# Side-chain changes in a minibinder against a Xanthomonadales cytoplasmic protein

The target is a cytoplasmic protein from Xanthomonadales, or possibly one domain of it.

Target sequence: MTQVQTRMSRTSELSFNRQALASSQIAVCVYCLKEFQPSRITEWVDEGSGGETALCPFCDIDAVAGFNGEVDSAWVADEHRKQLEYK

The binder is a 90-residue minibinder with this starting sequence: QRKIRLRNTFGNLTVVVRIKEEDGILMLGIRLARLNPETGEYSVVSFYFFYDAKLVTLDDVLDEIREVLEENDVEPSHIEEVLSSVRAAQ

The predicted pose of the binder on its target:
């Protein structure tokens, strides 16, 4: 099934994304570039009223984004570059 | 477990410090989330540092935290509270 999965593929930002990730088809860490099922996320940073932000289950970095359908590889690559520039 | 996670909240600022040691590497994570009370939106910056766990000292980690928080305009008294919580967790 490939219908609709190719539009508006990114479901979340990198922060405050617990709701969005819970309903996403796939998660991607833009730091280590691994793709995984959102259900693999077991740790979250709790920020009070702002909500919660996912930690990558592989590298523990708070750089996880959600997608439905195709992963937007250009966006992921750009975000990965930004992670490396900030150190 | 070999993880430390500390959260300190100062009004609209939340500071999270995470320290994890794995496979001879100590990771220090510092996350600052600021609520803009006029818009209700958060701005977030995160910093990660990696050290040889056999060489790094507590003072090295505390110095890094202080430097990051100072550079990001955290009030001196709040910085000292964060550092105190890290010392207490070690």
């Amino acid at each position: 099934m490939t219908q609709v999965q190719t539009r508006m593929s990114r479901t979340s930002e990198l922060s405050f994304n617990r709701q969005a990730l819970a309903s996403s088809q796939i998660a991607v860490c833009v730091y280590c570039l691994k793709e995984f099922q959102p259900s693999r996320i077991t740790e979250w940073v709790d920020e009070g009223s702002g909500g919660e932000t996912a930690l990558c289950p592989f590298c523990d970095i708070d750089a996880v984004a959600g997608f439905n359908g195709e992963v937007d590889s250009a966006w992921v690559a750009d975000e990965h570059r930004k992670q490396l520039e900030y150190k | 477990q070999r993880k430390i996670r500390l959260r300190n909240t100062f009004g609209n600022l939340t500071v999270v410090v995470r320290i994890k040691e794995e496979d001879g590497i100590l990771m220090l994570g510092i996350r600052l989330a600021r609520l803009n009370p006029e818009t209700g939106e958060y701005s977030v910056v995160s910093f990660y540092f990696f050290y040889d766990a056999k060489l790094v000292t507590l003072d090295d980690v505390l110095d890094e935290i202080r430097e990051v928080l100072e550079e990001n305009d955290v009030e001196p008294s709040h910085i000292e509270e964060v550092l105190s919580s890290v010392r207490a967790a070690q």

The site on the target spans strands and loops. It combines acidic residues (Glu43, Asp46, Glu47, Asp60, Asp62), hydrophobic or aromatic ones (including Phe16, Tyr31, Val45, Leu55 and Ile61) and small polar ones such as Ser15 and Thr53. The binder faces it with four strands.

All structures and effects on binding described here are computed predictions, not measurements. Each round changes binder residues in the running best, which is initially the starting design.

## Round 1: Arg7 to Lys, Tyr42 to Asn

With Arg7 changed to Lys and Tyr42 to Asn, the design ranks about the same, and neither change is kept. Position 7, on strand 1, only grazes the target either way. On strand 4, Asn42 still rests against target Phe16 but loses tyrosine's hydrogen bonds to Ser49 and the Gly50 backbone, which suggests those bonds are dispensable.

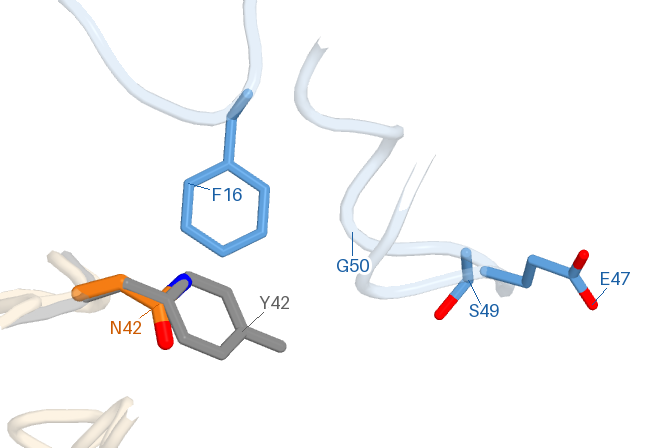
Tyr42 to Asn, with the old side chain gray, the new one orange, and target Phe16, Glu47, Ser49 and Gly50 blue. These views use one predicted model apiece and draw its polar contacts as dashes; only those that persist from model to model count as bonds in the text.

## Round 2: Val16 to Ala, Val44 to Ile

Changing Val16 to Ala and Val44 to Ile is predicted to weaken binding greatly. Val16, on strand 2, lies against target Val45, and Val44, on strand 4, against target Phe16. The variant cannot be placed reliably. Alanine may leave a gap or isoleucine may crowd its neighbours, but their effects cannot be separated.

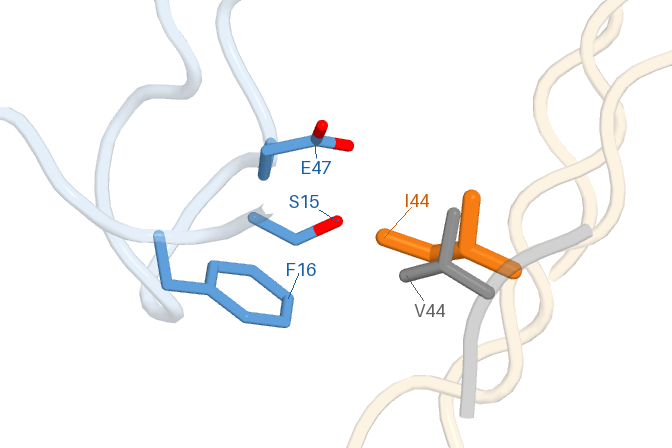
Val44 to Ile, beside target Ser15, Phe16 and Glu47.

## Round 3: Tyr48 to Trp

Tyr48 to Trp, on strand 4, ranks worse. Tryptophan retains contact with target Ile61 and a hydrogen bond to Asp62, but no longer lies against Asp62 or bonds to its backbone. The larger ring may fit this loop less well, and a new contact between binder Arg7 and target Asp46 does not compensate.

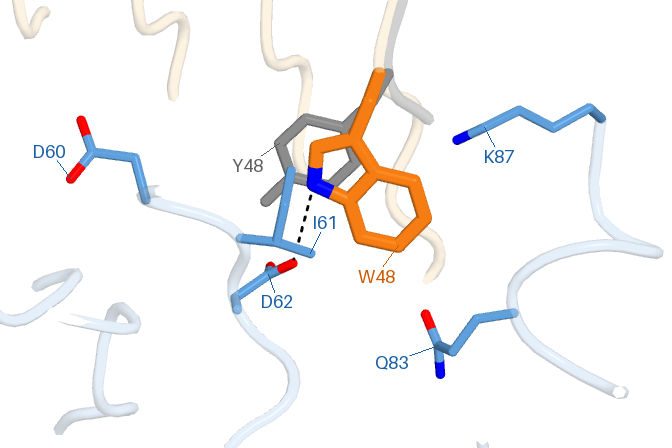
Tyr48 to Trp, near target Asp60, Ile61 and Asp62.

## Round 4: Lys3 to Glu, Arg31 to Glu

Lys3 to Glu with Arg31 to Glu is expected to hurt badly. Lys3, on strand 1, forms a salt bridge with target Glu43. Arg31, on strand 3, pairs with target Glu47 and Asp62 and hydrogen-bonds to Ser15 and Thr53. No dependable complex emerges, probably because the glutamates turn attraction into repulsion.

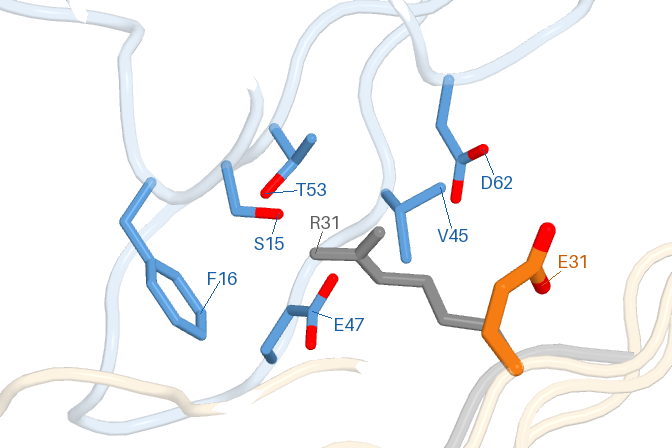
Arg31 to Glu, overlaid on the earlier pose, with target Ser15, Glu47, Thr53 and Asp62.

## Round 5: Arg18 to Tyr

The design ranks far worse when Arg18, on strand 2, changes to Tyr. Arginine lies against target Leu55 and engages Asp60 through a salt bridge and a hydrogen bond to its backbone. The variant's placement is uncertain, plausibly because a neutral, rigid ring cannot replace that charged reach.

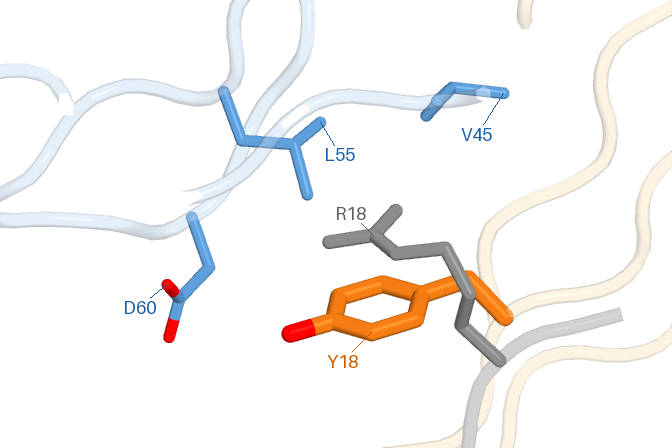
Arg18 to Tyr, among target Val45, Leu55 and Asp60.

## Round 6: Ser46 to Glu, Tyr48 to Val

Together, Ser46 to Glu and Tyr48 to Val are predicted to weaken binding sharply. The original strand 4 residues hydrogen-bond to target Asp62, and the variant finds no convincing position. Glutamate may repel Asp62, although valine could also contribute.

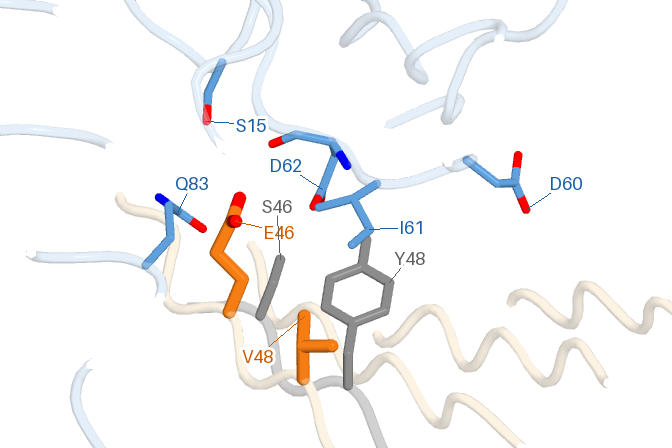
Ser46 to Glu and Tyr48 to Val, near target Ser15, Ile61 and Asp62.

## Round 7: Met27 to Leu, Phe49 to Tyr

Met27 to Leu with Phe49 to Tyr ranks better, giving a new running best. On strand 3, methionine only skims the target's Cys59 to Ile61 loop, whereas leucine settles against Asp60 and Ile61. Tyr49, on strand 4, gains a marginal contact with target Lys87. Binder Arg7 also bonds to the backbone of target Asp46. Leucine's closer fit is a plausible cause, but is not tested alone.

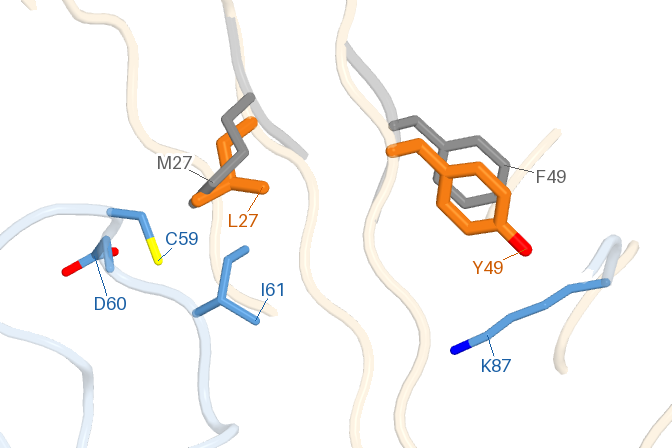
Met27 to Leu and Phe49 to Tyr, with target Cys59, Asp60, Ile61 and Lys87.

## Round 8: Lys3 to Asp

Lys3 to Asp ranks far worse. An acid replaces the salt-bridge partner of target Glu43, and the binder is no longer placed with confidence. This agrees with round 4 and suggests that reversing this charge alone is enough to disrupt the interface.

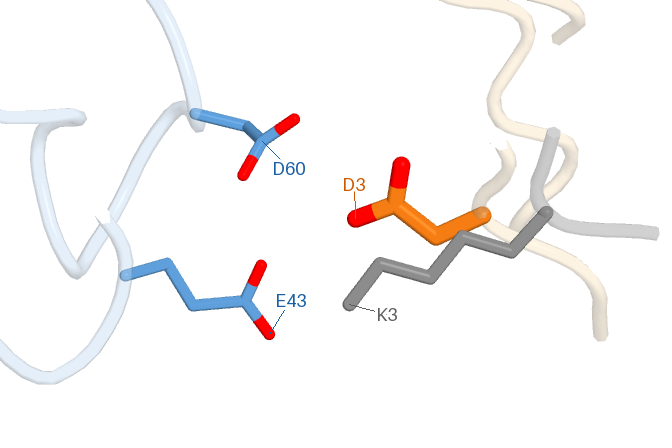
Lys3 to Asp, overlaid on the earlier pose, with target Glu43 and Asp60.

## Round 9: Arg5 to His, Leu27 to Trp

Much weaker binding is predicted for Arg5 to His with Leu27 to Trp. On strand 1, histidine loses arginine's salt bridge to target Glu43 and its hydrogen bond to the Trp44 backbone. Trp27 still covers target Asp60 and Ile61. The lost contacts point toward position 5, though tryptophan's bulk may also matter.

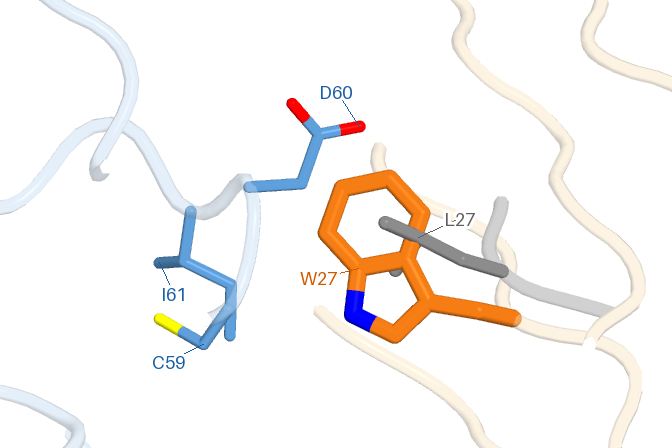
Leu27 to Trp, beside target Cys59, Asp60 and Ile61.

## Round 10: Val44 to Leu, Ser46 to Asn

Val44 to Leu with Ser46 to Asn is expected to hurt greatly. Each keeps its old partner, while Leu44 adds target Glu47 and the Asn46 backbone bonds to target Tyr86. However, binder Val16 parts from target Val45, and binder Arg31 from target Thr53. The larger side chains may shift the binder out of its seat.

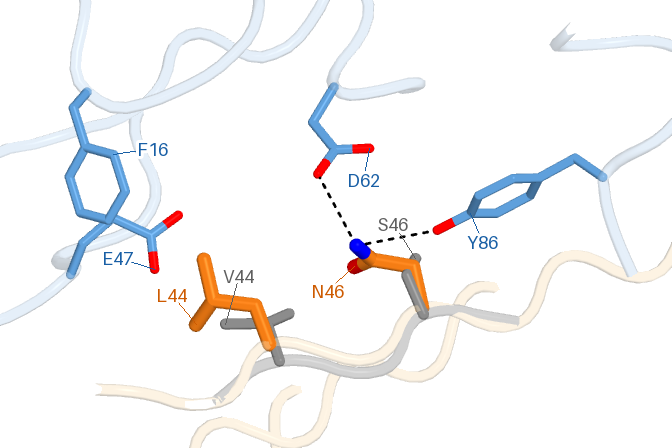
Val44 to Leu and Ser46 to Asn, with the old binder overlaid on the new pose, near target Phe16, Glu47, Asp62 and Tyr86.

## Round 11: Phe47 to Thr

Phe47 to Thr leaves the ranking essentially unchanged and is not carried forward. Neither side chain at this strand 4 position makes lasting contact with the target, which probably explains the tolerance.

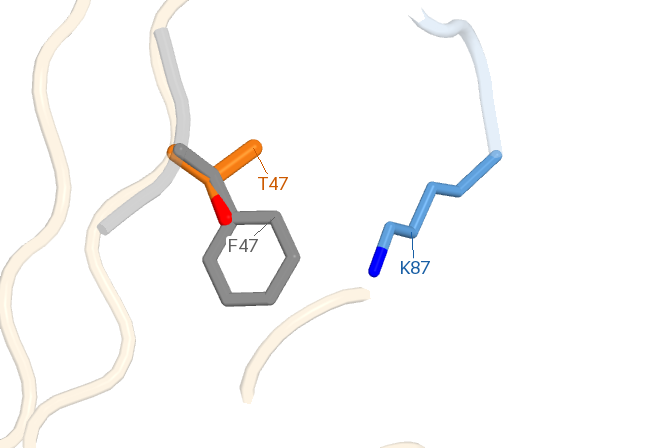
Phe47 to Thr, with target Lys87.

## Round 12: Leu27 to Ala, Phe47 to Leu

Changing Leu27 to Ala and Phe47 to Leu is predicted to weaken binding. Alanine loses target Asp60 and Ile61, and binder Arg31 loses some packing, although Leu47 gains target Tyr86. Since position 47 tolerates threonine, shortening residue 27 is the likelier cause.

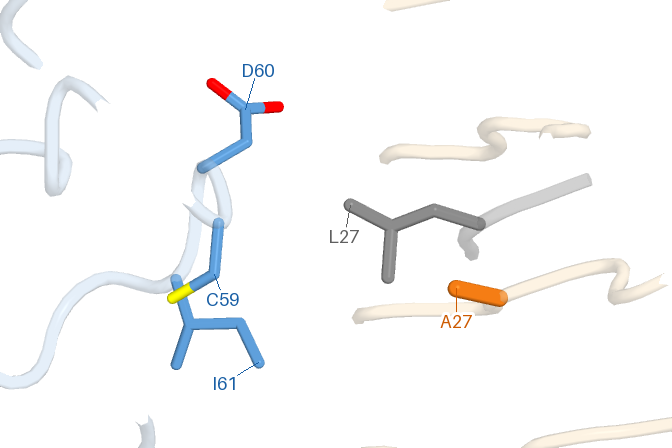
Leu27 to Ala, beside target Cys59, Asp60 and Ile61.

## Round 13: Arg31 to Tyr, Tyr42 to Gln

Arg31 to Tyr with Tyr42 to Gln ranks far worse. No reliable arrangement is predicted, so the new contacts are unknown. Tyrosine cannot form arginine's salt bridges with target Glu47 and Asp62, and position 42 accepts a similar amide in round 1, so suspicion falls on position 31.

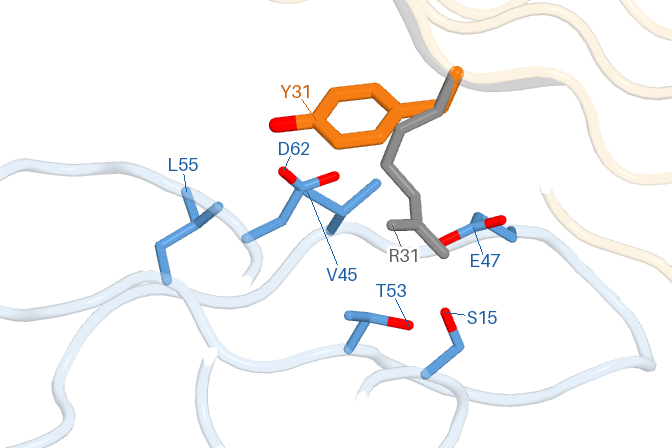
Arg31 to Tyr, overlaid on the earlier pose, with target Ser15, Glu47, Thr53 and Asp62.

## Round 14: Tyr48 to Leu, Phe50 to Tyr

Tyr48 to Leu with Phe50 to Tyr is expected to hurt substantially. In the running best, Tyr48 contacts only target Ile61, as leucine does. Further along strand 4, Phe50 sits against target Tyr31 and Ile61, which Tyr50 only brushes. The added hydroxyl may suit this hydrophobic patch poorly, but neither change is isolated.

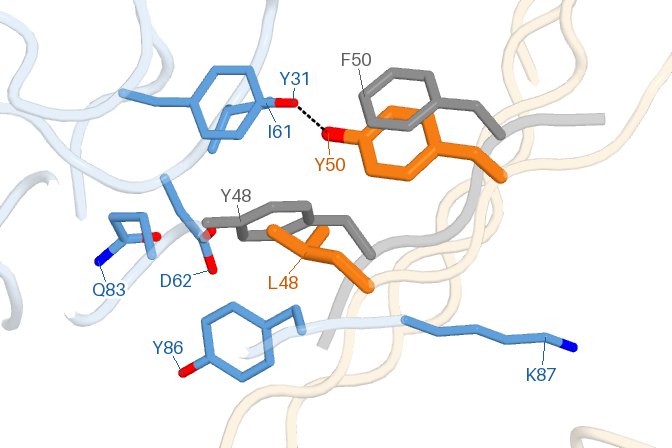
Tyr48 to Leu and Phe50 to Tyr, near target Tyr31, Ile61 and Asp62.

## Round 15: Lys20 to Ala

Lys20 to Ala, on strand 2, is predicted to weaken binding greatly. The salt bridge to target Asp60 disappears, as does the hydrogen bond from binder Arg7 to the target's Asp46 backbone. The acidic loop appears to need a positive partner here.

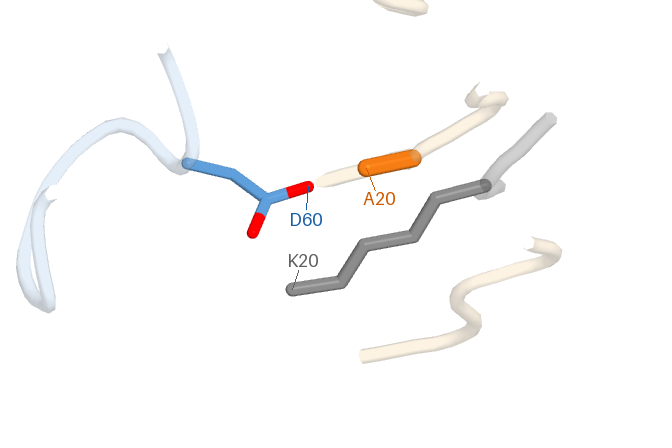
Lys20 to Ala, opposite target Asp60.

## Round 16: Tyr48 to Pro

Tyr48 to Pro ranks better and joins the running best. Proline touches target Ile61 as tyrosine does, while binder Arg31 and Tyr42 lose some packing. The contacts do not explain the gain, and proline is usually unfavorable within a strand.

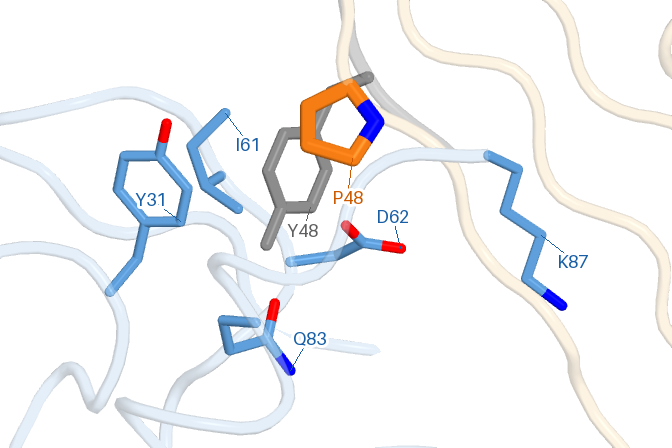
Tyr48 to Pro, near target Tyr31, Ile61 and Asp62.

## Round 17: Arg31 to Lys

With Arg31 changed to Lys, the design ranks far worse. Lysine preserves the salt bridges to target Glu47 and Asp62 and the hydrogen bond to Ser15, but loses Thr53. Binder Val16 also leaves target Val45. Charge alone seems insufficient: arginine's broad, flat guanidinium group can reach more partners at once.

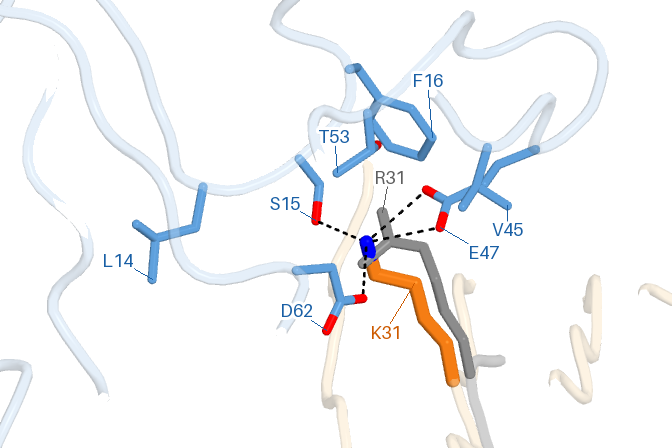
Arg31 to Lys, among target Ser15, Val45, Glu47, Thr53 and Asp62.

## Round 18: Tyr42 to Trp, Pro48 to Asn

Tyr42 to Trp with Pro48 to Asn is predicted to strengthen binding, and both changes are kept. Tryptophan gives up tyrosine's hydrogen bonds but spreads across target Phe16, Ser49 and Gly50. Asn48 retains target Ile61 and adds a hydrogen bond to Asp62. Binder Thr14 now meets target Glu47, and binder Arg31 regains packing against target Val45 and Asp62. Either change, or both, could account for the gain.

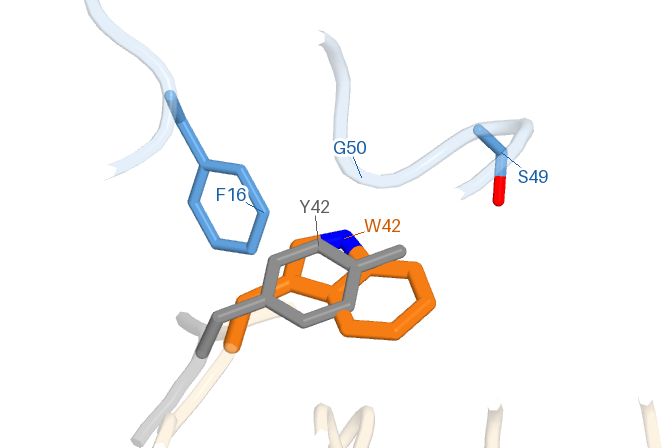
Tyr42 to Trp, beside target Phe16, Ser49 and Gly50.

## The best design and what the target wants

The round 18 design is the best overall and ranks far better than the start, with a confidently predicted interface. It carries Met27 to Leu, Tyr42 to Trp, Tyr48 to Asn and Phe49 to Tyr.

Final sequence: QRKIRLRNTFGNLTVVVRIKEEDGILLLGIRLARLNPETGEWSVVSFNYFYDAKLVTLDDVLDEIREVLEENDVEPSHIEEVLSSVRAAQ

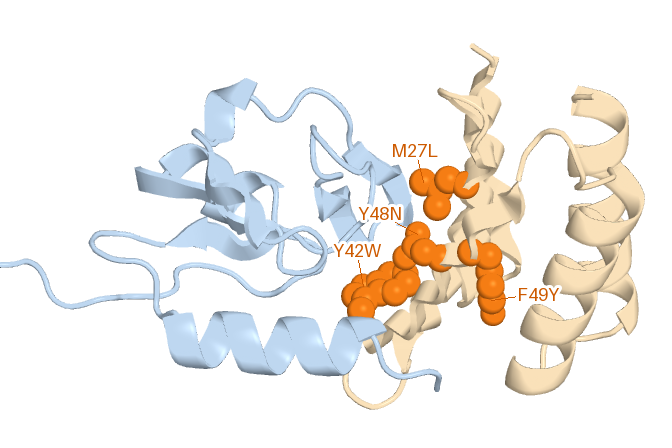
The final complex, with the target pale blue, the binder pale orange and side chains that differ from the start as orange spheres.

The predictions favor positive binder side chains facing the target's acids: Lys3 and probably Arg5 at Glu43, and Arg18 and Lys20 at the loop holding Asp60 and Asp62. Binder position 31 favors arginine specifically, which links target Glu47 and Asp62 with Ser15 and Thr53.

Around these charges, they favor closely fitted hydrophobic groups, although this evidence comes from paired changes. Binder Val16 meets target Val45, Leu27 and Phe50 meet target Ile61, and Val44 and Trp42 meet target Phe16. At binder position 48, compact proline or asparagine appears in the better designs, while tryptophan ranks below tyrosine.

The predictions argue against placing acids opposite the target's acids or removing the basic residues that pair with them. More tentatively, they disfavor trimming binder positions 16 and 27 to alanine, enlarging positions 44 and 46, and adding a hydroxyl at position 50.